# Reshaping an antibody interface on ZapA

The surface this antibody Fv covers is mostly helical, with hydrophobic patches set among charged and polar side chains. It belongs to Z ring-associated protein ZapA, a cell division protein from Pseudomonadota.

Target sequence: MSNKEILTLKIMTKEISIACPEEDKAGLIVAAEILNSKIASIPDKANALILASLDLAFQSTQQTSGEMVNPDLTHEIANLISHVDQSLQD

Starting Fv: VH: QVQLQQSGPGLVKPSQTLSLTCGISGDSISNTNNYWNWLRQSPSRGLEWLGRTFYLFQWINDYAVSMKSRITINPDTSRNQFSLQLNSVTPEDTAVYYCARLGVAGGPSSILGFDVWGRGTLVTVSS VL: QSVLTQPPSASGTPGQRVTISCSGSSSNIGSNLVNWYQQVPGKPPKLLIYYDSKRPSGVSDRFSGSKSGTSASLAISGLQSEDEADYYCEALDDGYITRVFGGGTKLTVL

The predicted pose of the binder on its target:
Amino acid sequence: MSNKEILTLKIMTKEISIACPEEDKAGLIVAAEILNSKIASIPDKANALILASLDLAFQSTQQTSGEMVNPDLTHEIANLISHVDQSLQD
Amino acid sequence: QVQLQQSGPGLVKPSQTLSLTCGISGDSISNTNNYWNWLRQSPSRGLEWLGRTFYLFQWINDYAVSMKSRITINPDTSRNQFSLQLNSVTPEDTAVYYCARLGVAGGPSSILGFDVWGRGTLVTVSS
Amino acid sequence: QSVLTQPPSASGTPGQRVTISCSGSSSNIGSNLVNWYQQVPGKPPKLLIYYDSKRPSGVSDRFSGSKSGTSASLAISGLQSEDEADYYCEALDDGYITRVFGGGTKLTVL
């Protein structure tokens, strides 16, 4: 049975509990760490969340040469990069 | 391949300023997916994170609370390098100093960890 | 005084399995992922394990990481003489800027 577990994350000062498969926990923790680190570092505290979110959204567009981000394409590019990286081992 | 090359003097007198430089090859200091860090290591204190610089719409510096009054980290985009200045040093600042890259985001396979390190610079503070 | 606590030393003989512990608190290991570094004398640290248990490309599967609560563990199976090194754990602190390290464990291969 695919087990969903409760993962509690802290983003800014807010605790958020989400149900997720166990295999997704590490990725969600990394995502929360990245987001919190960017928010904490931005001097413009009134806009910190907006600027952090804008940066992450902009990074998503850097994965393609098009004008929009396609989540399916991003996934395919990551798989391709992983295979190429394996073949270029020292 | 990303590499970090450190330079700077290894001997500093007490009360003076410690100054080191870290050059970056194979990556851009302006890459918003990476943070550029200074750390140090001594037998008595182990590994310590000192601070970082990175670009996110503007240059941002973060420093360890214990160092904040004495430390400055400056990016130099024209030379693709970043520097460390530590003011008013004492013998307790004697350590091997490292620059290191912290990968934050650069695609789905990004690693949130210190994945590239300089070779280290021993800085001795003595009178 | 390191923020994360590791035993100062560990030892084993070739072929054995050795574990190195790293103890923290809810403000670091309990909330955030743990990385491990190997440092051969005279060289900078090298990333060995990230995100609690993942290995970078080129790191032997003899190295594995795990975490439970506020404690993390590095295991080295099939111990070899080249595994003799210092090992450090590291995690993000709850301020989301500072990264904290263990005091290091000197592994001796007998």

All structures and binding outcomes here come from computation, not measurement. Numbering runs sequentially along each chain instead of following an antibody scheme. Binder residues are labelled heavy or light, and the rest are ZapA's.

Initially, the light chain sits around Val30 and Glu33, while CDR-H2 reaches across Ser41, Ile42 and Leu51. Each variant is compared with the parent sequence, the best design up to that point, and its substitutions carry forward only if it ranks higher.

## Heavy p.Leu56Ile + light p.Arg99Asn

What does this pair do to complex formation with ZapA?

Result: Complex formation is predicted to be disfavoured.

In the parent, heavy Leu56 in CDR-H2 rests against Lys38, Ile42 and Asp55, and light Arg99 in CDR-L3 grazes Glu33. Removing a positive charge near that glutamate may hurt, but the variant cannot be placed reliably, and neither substitution can be singled out.

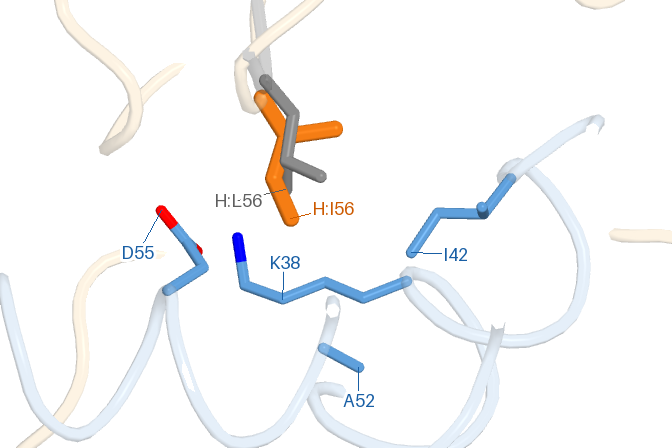
Heavy p.Leu56Ile is overlaid on the parent's pose, with the old side chain gray, the new one orange, and ZapA's Lys38, Ile42, Ala52 and Asp55 blue. Each close-up shows one of several predicted models, with close polar atoms joined by dashes; the text follows the consensus of the predictions, so the two can differ.

## Heavy p.Gly107Ser + light p.Leu92Tyr

Should we expect these substitutions to leave binding intact, or change it?

Result: They change predicted binding for the worse.

Heavy Gly107 in CDR-H3 has no lasting contact, whereas light Leu92 in CDR-L3 leans on Glu33. Tyrosine could crowd that spot, or serine could restrict the heavy loop, but the variant's pose is too uncertain to tell.

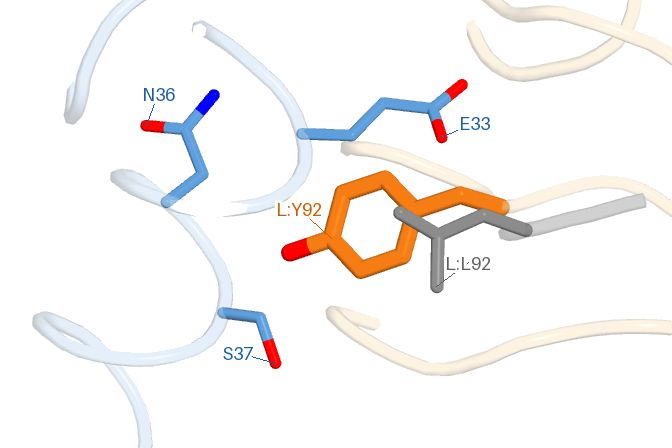
Light p.Leu92Tyr appears with Glu33, Asn36 and Ser37.

## Heavy p.Phe54Leu + light p.Ser31Asp

Is binding better after these substitutions, or not?

Result: Not better; it is predicted to be about the same.

Leucine at heavy 54 in CDR-H2 only brushes Ser41, where phenylalanine packs. Aspartate at light 31 in CDR-L1 comes just within reach of Glu33. The pose shifts, exchanging heavy Asp62's hydrogen bond to Ser41 for one from heavy Thr32 to Asp55 and shedding some packing. Gains and losses may cancel, and the parent stays.

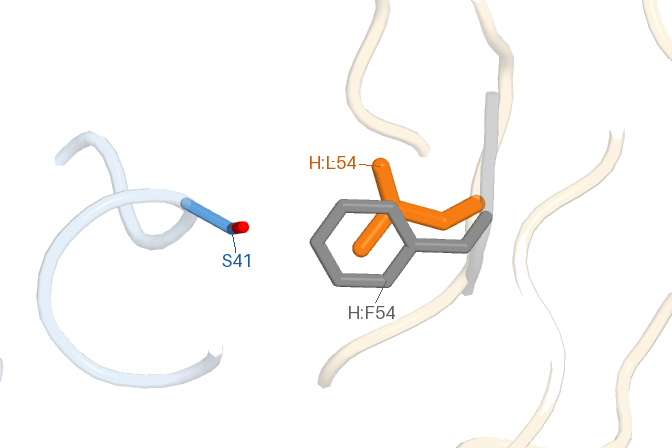
Heavy p.Phe54Leu is shown beside Ser41.

## Heavy p.Ile60Leu + heavy p.Val104Trp

How does this variant stack up against the parent sequence?

Result: Ahead of it in modelled binding, so both substitutions carry forward.

Heavy 60 in CDR-H2 narrows its contacts from Ser41, Ile42 and Pro43 to Pro43 alone. Heavy 104 in CDR-H3 switches from Ile34 to Lys38. A tryptophan ring can lie favourably along a lysine, although either substitution could account for the gain.

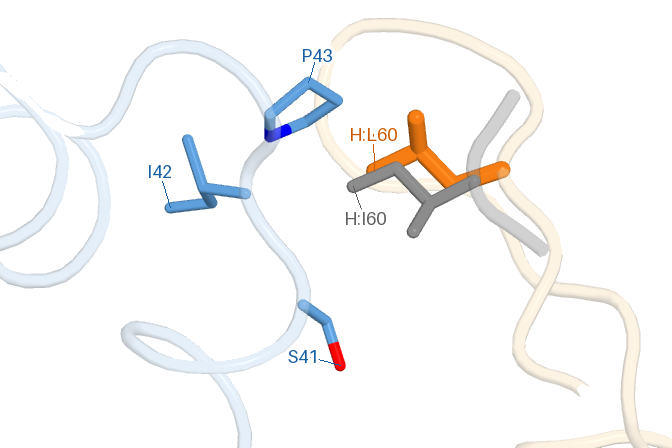
Heavy p.Ile60Leu appears with Ser41, Ile42 and Pro43.

## Light p.Asn32Lys

Claim: this variant and the parent sequence bind about equally. True or false?

Result: False; the variant is predicted to bind far better and becomes the parent.

Asparagine at this CDR-L1 position packs against Glu33, while lysine only skims it. Opposite charges attract without close packing, which may explain the gain. The pose also adjusts, letting light Tyr96 in CDR-L3 press against Glu33 and hydrogen bond to Asn36.

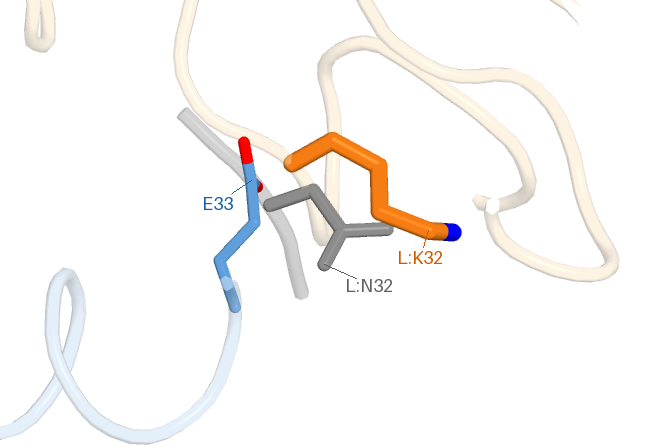
Light p.Asn32Lys is shown beside Glu33.

## Heavy p.Tyr35Asp + light p.Leu33Thr + light p.Tyr96Asn

Which binds more strongly, this variant or the parent sequence?

Result: The parent, by a large predicted margin.

Heavy 35 in CDR-H1 loses its faint contact with Ser37 and Ser41. Threonine at light 33 in CDR-L1 adds a hydrogen bond to Glu33 but gives up leucine's packing there and on Ile29 and Val30. Asparagine at light 96 leaves Glu33 and trades the Asn36 hydrogen bond for a backbone bond to Ser37. The new polar contacts seem a poor replacement for nonpolar packing.

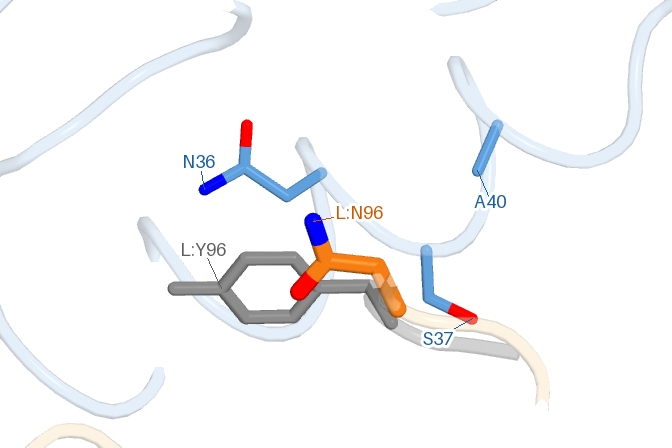
Light p.Tyr96Asn appears with Asn36, Ser37 and Ala40, the parent overlaid on the new pose.

## Heavy p.Thr32Asn + light p.Tyr96Leu

What do you predict for complex formation with this pair?

Result: It is predicted to be strongly disfavoured.

Heavy Thr32 in CDR-H1 only grazes Gln59, whereas light Tyr96 engages Glu33 and Asn36. Losing the aromatic ring is therefore a plausible cause, though the variant has no dependable pose to confirm it.

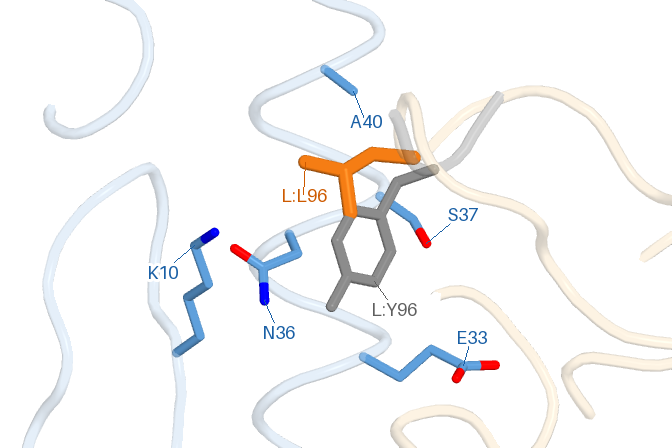
Light p.Tyr96Leu is overlaid on the parent's pose near Glu33, Asn36 and Ser37.

## Heavy p.Thr32Ser + light p.Tyr96Phe

Should binding stay intact with these substitutions, or change?

Result: It is expected to change for the worse.

Serine at heavy 32 turns a marginal Gln59 contact into a hydrogen bond. Phenylalanine at light 96 still lies against Asn36 but loses the hydrogen bond to it and the packing on Glu33. Tyrosine's hydroxyl may help seat the ring, although the serine could share the blame.

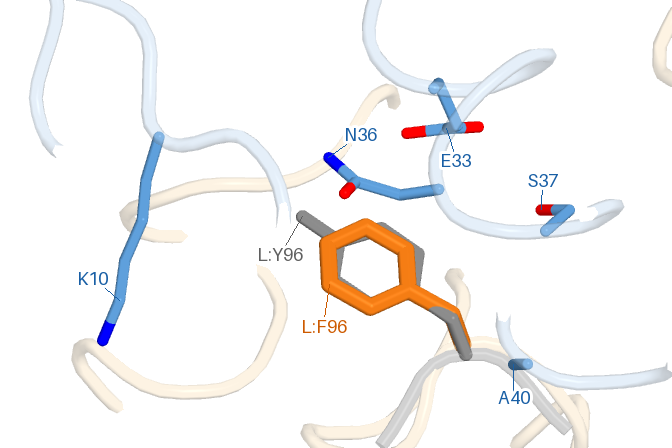
Light p.Tyr96Phe appears with Lys10, Glu33, Asn36, Ser37 and Ala40.

## Heavy p.Ser28Leu + light p.Leu33Ile

Does this pair improve binding, or not?

Result: Predicted binding is essentially unchanged, and the parent stays.

Heavy 28 in CDR-H1 loses glancing contacts with Met68 and Pro71. Isoleucine at light 33 stops packing against Glu33 but keeps its backbone hydrogen bond there and still covers Ile29 and Val30. Light Tyr96 loses its bond to Asn36, which is either dispensable or offset by new contacts, such as heavy Arg52 bonding to Ser37.

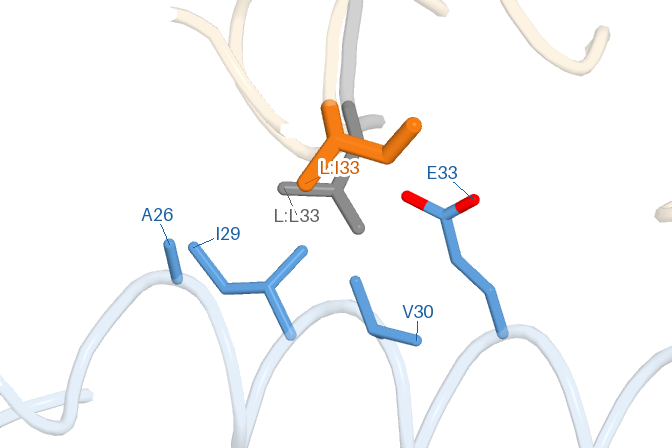
Light p.Leu33Ile appears with Ala26, Ile29, Val30 and Glu33, the parent overlaid on the new pose.

## Heavy p.Leu56Ile + heavy p.Trp104Val + light p.Leu33Val

Where does this variant stand against the parent sequence?

Result: Ahead in predicted binding, and all three substitutions carry forward.

Isoleucine at heavy 56 adds Lys38 to its Ile42 and Asp55 contacts, while heavy 104, back to valine, now only brushes Lys38. Valine at light 33 trades packing on Glu33 for Ala26, keeping Ile29, Val30 and the backbone bond.

In the shifted pose, heavy Tyr35 hydrogen bonds to Lys38, heavy Arg52 bonds to Ser37 and heavy Leu112 reaches Val30, though light Tyr96 loses its Asn36 bond. Compact, beta-branched side chains may together let the loops settle better against the helices.

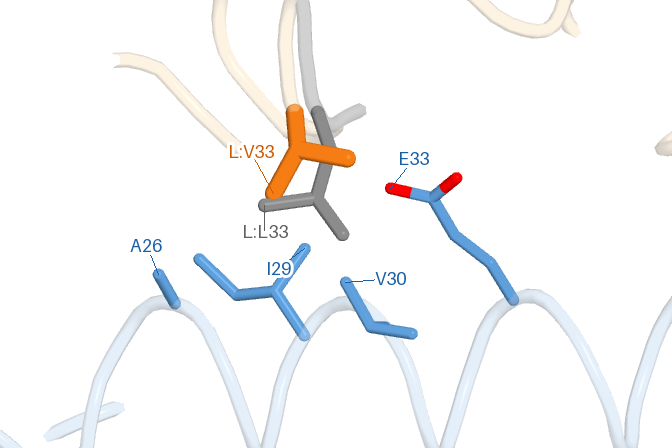
Light p.Leu33Val appears with Ala26, Ile29, Val30 and Glu33, the parent overlaid on the new pose.

## Heavy p.Phe54Arg + heavy p.Gly106Phe + light p.Val33Leu

True or false: this variant binds about as well as the parent sequence?

Result: False; its computed binding is far worse.

Arginine at heavy 54 keeps the Ser41 packing and bonds to that residue's backbone. Heavy 106 in CDR-H3 goes from skimming Val30 and Ile34 to lying on Leu56 and Ser60 of ZapA. Leucine at light 33 swaps Ala26 for Glu33 packing. These local contacts may come at the expense of overall fit, since heavy Tyr35 and heavy Ile56 lose their hold on Lys38, and heavy Arg52 its Ser37 bond.

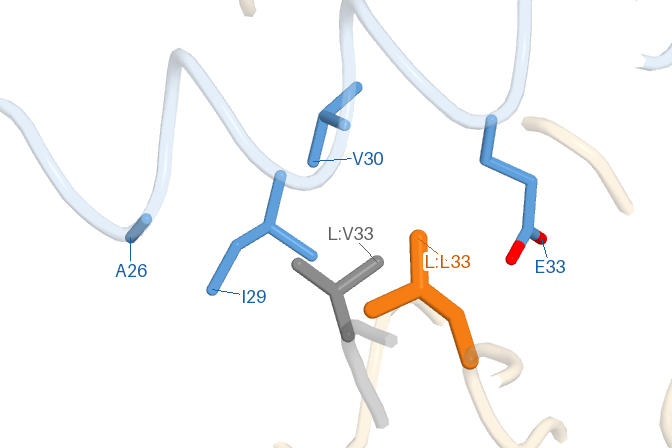
Light p.Val33Leu is shown with Ala26, Ile29, Val30 and Glu33.

## Heavy p.Ile56Leu

Rank this variant against the parent sequence: which binds more strongly?

Result: The parent is predicted to be stronger.

Both isomers contact Lys38, Ile42 and Asp55. With leucine, however, the pose moves and the heavy Tyr35 bond to Lys38 disappears, despite extra packing elsewhere. This lone substitution suggests that isoleucine's shape helps position its neighbours. Its earlier poor showing may reflect the accompanying light p.Arg99Asn or the different parent.

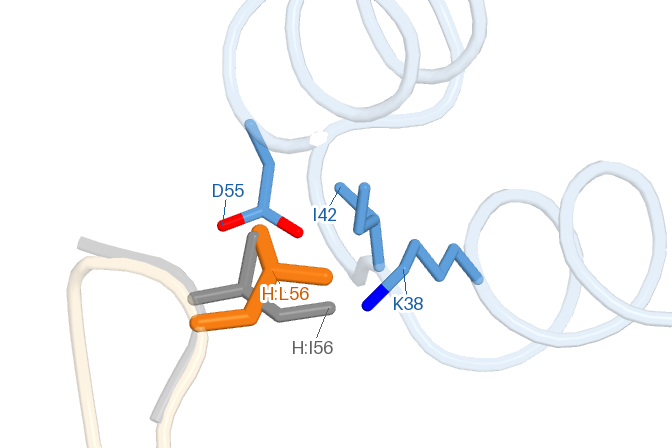
Heavy p.Ile56Leu appears with Lys38, Ile42 and Asp55.

## Light p.Tyr51Leu

How does this substitution affect complex formation?

Result: Complex formation is predicted to be disfavoured.

Either side chain at this CDR-L2 position meets Val30. With leucine the binder shifts, and heavy Leu112 leaves Val30, light Val33 leaves Ala26 and heavy Arg52 loses its Ser37 bond, although light Tyr96 regains its Asn36 bond. The broad tyrosine ring may brace the surrounding interface.

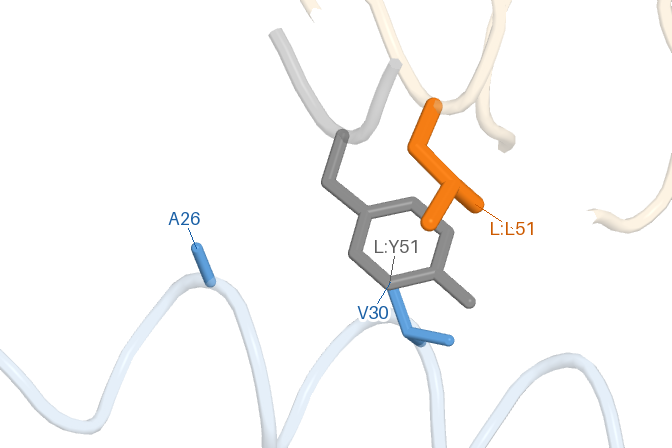
Light p.Tyr51Leu is shown beside Ala26 and Val30.

## Heavy p.Ile56Leu + heavy p.Gly106Phe

Should we expect this pair to preserve binding, or alter it?

Result: It alters modelled binding for the worse.

Heavy 56 keeps the same partners, while heavy 106 exchanges faint contacts with Val30 and Ile34 for equally faint ones with Gln63 and Glu67. Leucine alone already ranks below the parent, and the added ring does not rescue it.

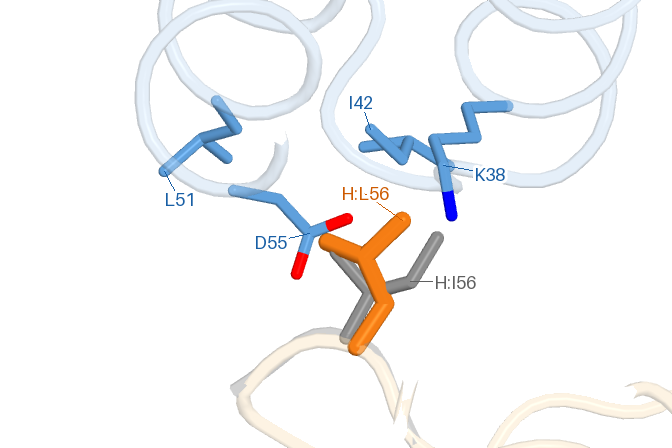
Heavy p.Ile56Leu appears with Lys38, Ile42, Leu51 and Asp55.

## Heavy p.Thr32Ser + heavy p.Tyr55Pro + heavy p.Ala105Ser

Is binding better with these three, or not?

Result: No, it is predicted to be far worse.

Heavy 32 retains the parent's backbone bond to Gln59. Heavy 55 loses a slight touch on Asp55, and heavy 105 in CDR-H3 still grazes Ile34 but no longer Gln59 or Gln63. Such small changes hardly explain the drop. Proline may distort CDR-H2, and the shifted pose lacks the heavy Tyr35 bond to Lys38.

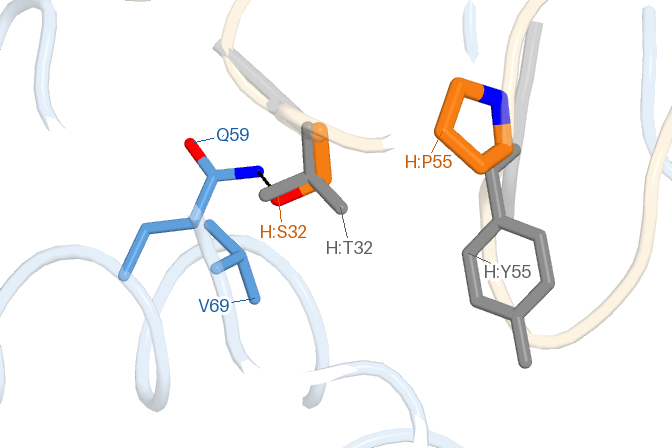
Heavy p.Thr32Ser + heavy p.Tyr55Pro appear with Gln59 and Val69, the parent overlaid on the new pose.

## Heavy p.Phe54Arg

How does this variant compare with the parent sequence?

Result: It falls behind in predicted binding.

Phenylalanine rests on Ser41, whereas arginine hydrogen bonds to the side chain and backbone of Ser37 as the pose moves. Those bonds may not repay the cost of stripping water from a flexible, charged group, especially near the positive Lys38.

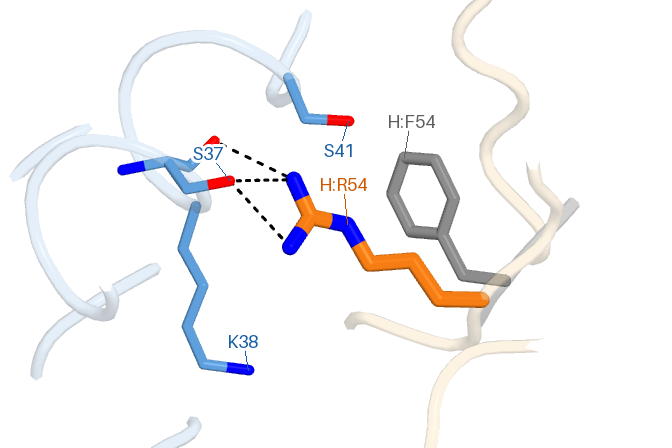
Heavy p.Phe54Arg is shown with Ser37, Lys38 and Ser41.

## Light p.Tyr96Gly

Claim: this variant matches the parent sequence on binding. True or false?

Result: False; it is predicted to bind far more weakly.

Tyrosine spans Glu33, Asn36 and Ser37 and bonds to Ser37 through its own backbone. Glycine keeps only a trace of contact with Ser37. With nothing else substituted, this is the clearest sign that the side chain matters, probably by both covering the helix and steadying CDR-L3.

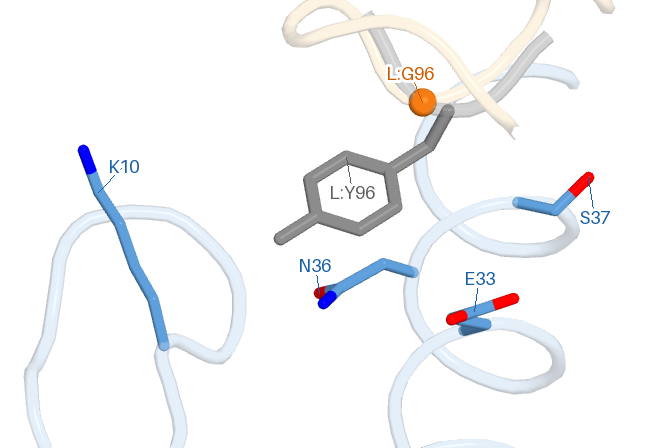
Light p.Tyr96Gly appears with Lys10, Glu33, Asn36 and Ser37.

## Heavy p.Thr32Ser + heavy p.Gly106Phe

Which is the stronger binder, this variant or the parent sequence?

Result: The parent is predicted to be much stronger.

Heavy 32 keeps its backbone bond to Gln59, and phenylalanine at heavy 106 reaches ZapA's Leu56. Meanwhile, heavy Tyr35 loses its Lys38 bond, heavy Phe57 leaves Leu51 and heavy Leu112 leaves Ile34. Replacing a flexible glycine with a bulky ring may unseat the heavy chain, though the serine's share is unknown.

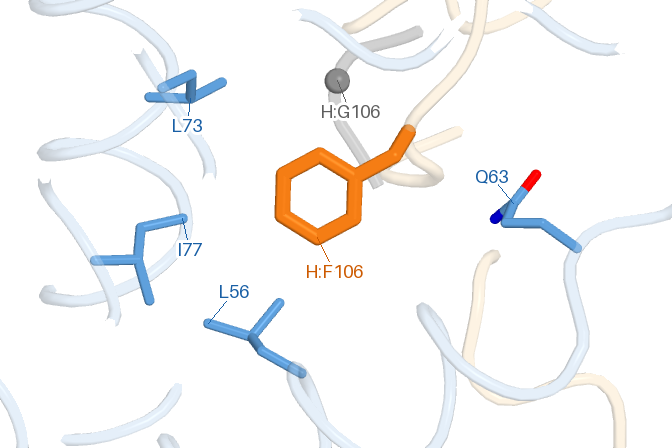
Heavy p.Gly106Phe appears with ZapA's Leu56, Gln63, Leu73 and Ile77, the parent overlaid on the new pose.

## What ZapA wants from a binder

The best design carries heavy p.Leu56Ile + heavy p.Ile60Leu + light p.Asn32Lys + light p.Leu33Val. It is predicted to bind far better than the starting Fv, with a confidently modelled interface.

Final Fv: VH: QVQLQQSGPGLVKPSQTLSLTCGISGDSISNTNNYWNWLRQSPSRGLEWLGRTFYIFQWLNDYAVSMKSRITINPDTSRNQFSLQLNSVTPEDTAVYYCARLGVAGGPSSILGFDVWGRGTLVTVSS VL: QSVLTQPPSASGTPGQRVTISCSGSSSNIGSKVVNWYQQVPGKPPKLLIYYDSKRPSGVSDRFSGSKSGTSASLAISGLQSEDEADYYCEALDDGYITRVFGGGTKLTVL

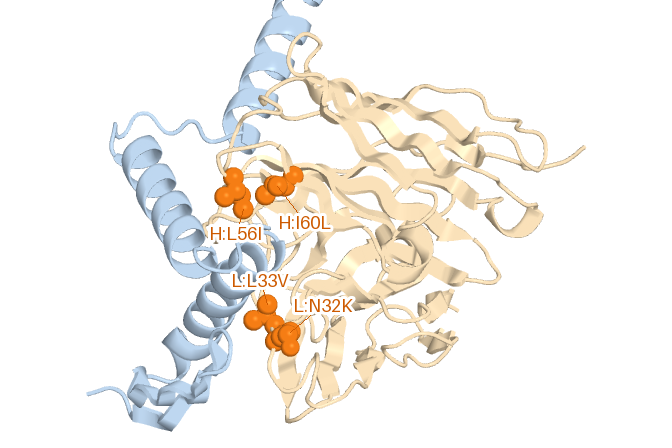
The final complex shows ZapA in pale blue and the binder in pale orange, with side chains that differ from the start as orange spheres.

On the light chain, the predictions favour lysine at 32 beside the acidic Glu33, tyrosine at 96 across Glu33, Asn36 and Ser37, and tyrosine at 51 against Val30. Single substitutions support each choice. A compact hydrophobic residue at light 33 appears to suit Ala26, Ile29 and Val30, though that evidence comes from combined substitutions.

On the heavy chain, they favour isoleucine over leucine at 56, against Lys38, Ile42 and Asp55, and a nonpolar residue at 54 by Ser41. Heavy Phe57 covers Leu51 and Leu54, heavy Leu60 meets Pro43, and heavy Leu112 covers Val30 and Ile34. Hydrogen bonds join heavy Tyr35 to Lys38, heavy Arg52 to Ser37 and heavy Asp62 to Ser41.

The predictions argue against replacing light Tyr96 or putting arginine at heavy 54. Phenylalanine at heavy 106 and proline at heavy 55 also look risky, although neither is tested alone. Above all, they favour side chains that preserve the fit of the whole interface, because a new local contact often comes with losses elsewhere.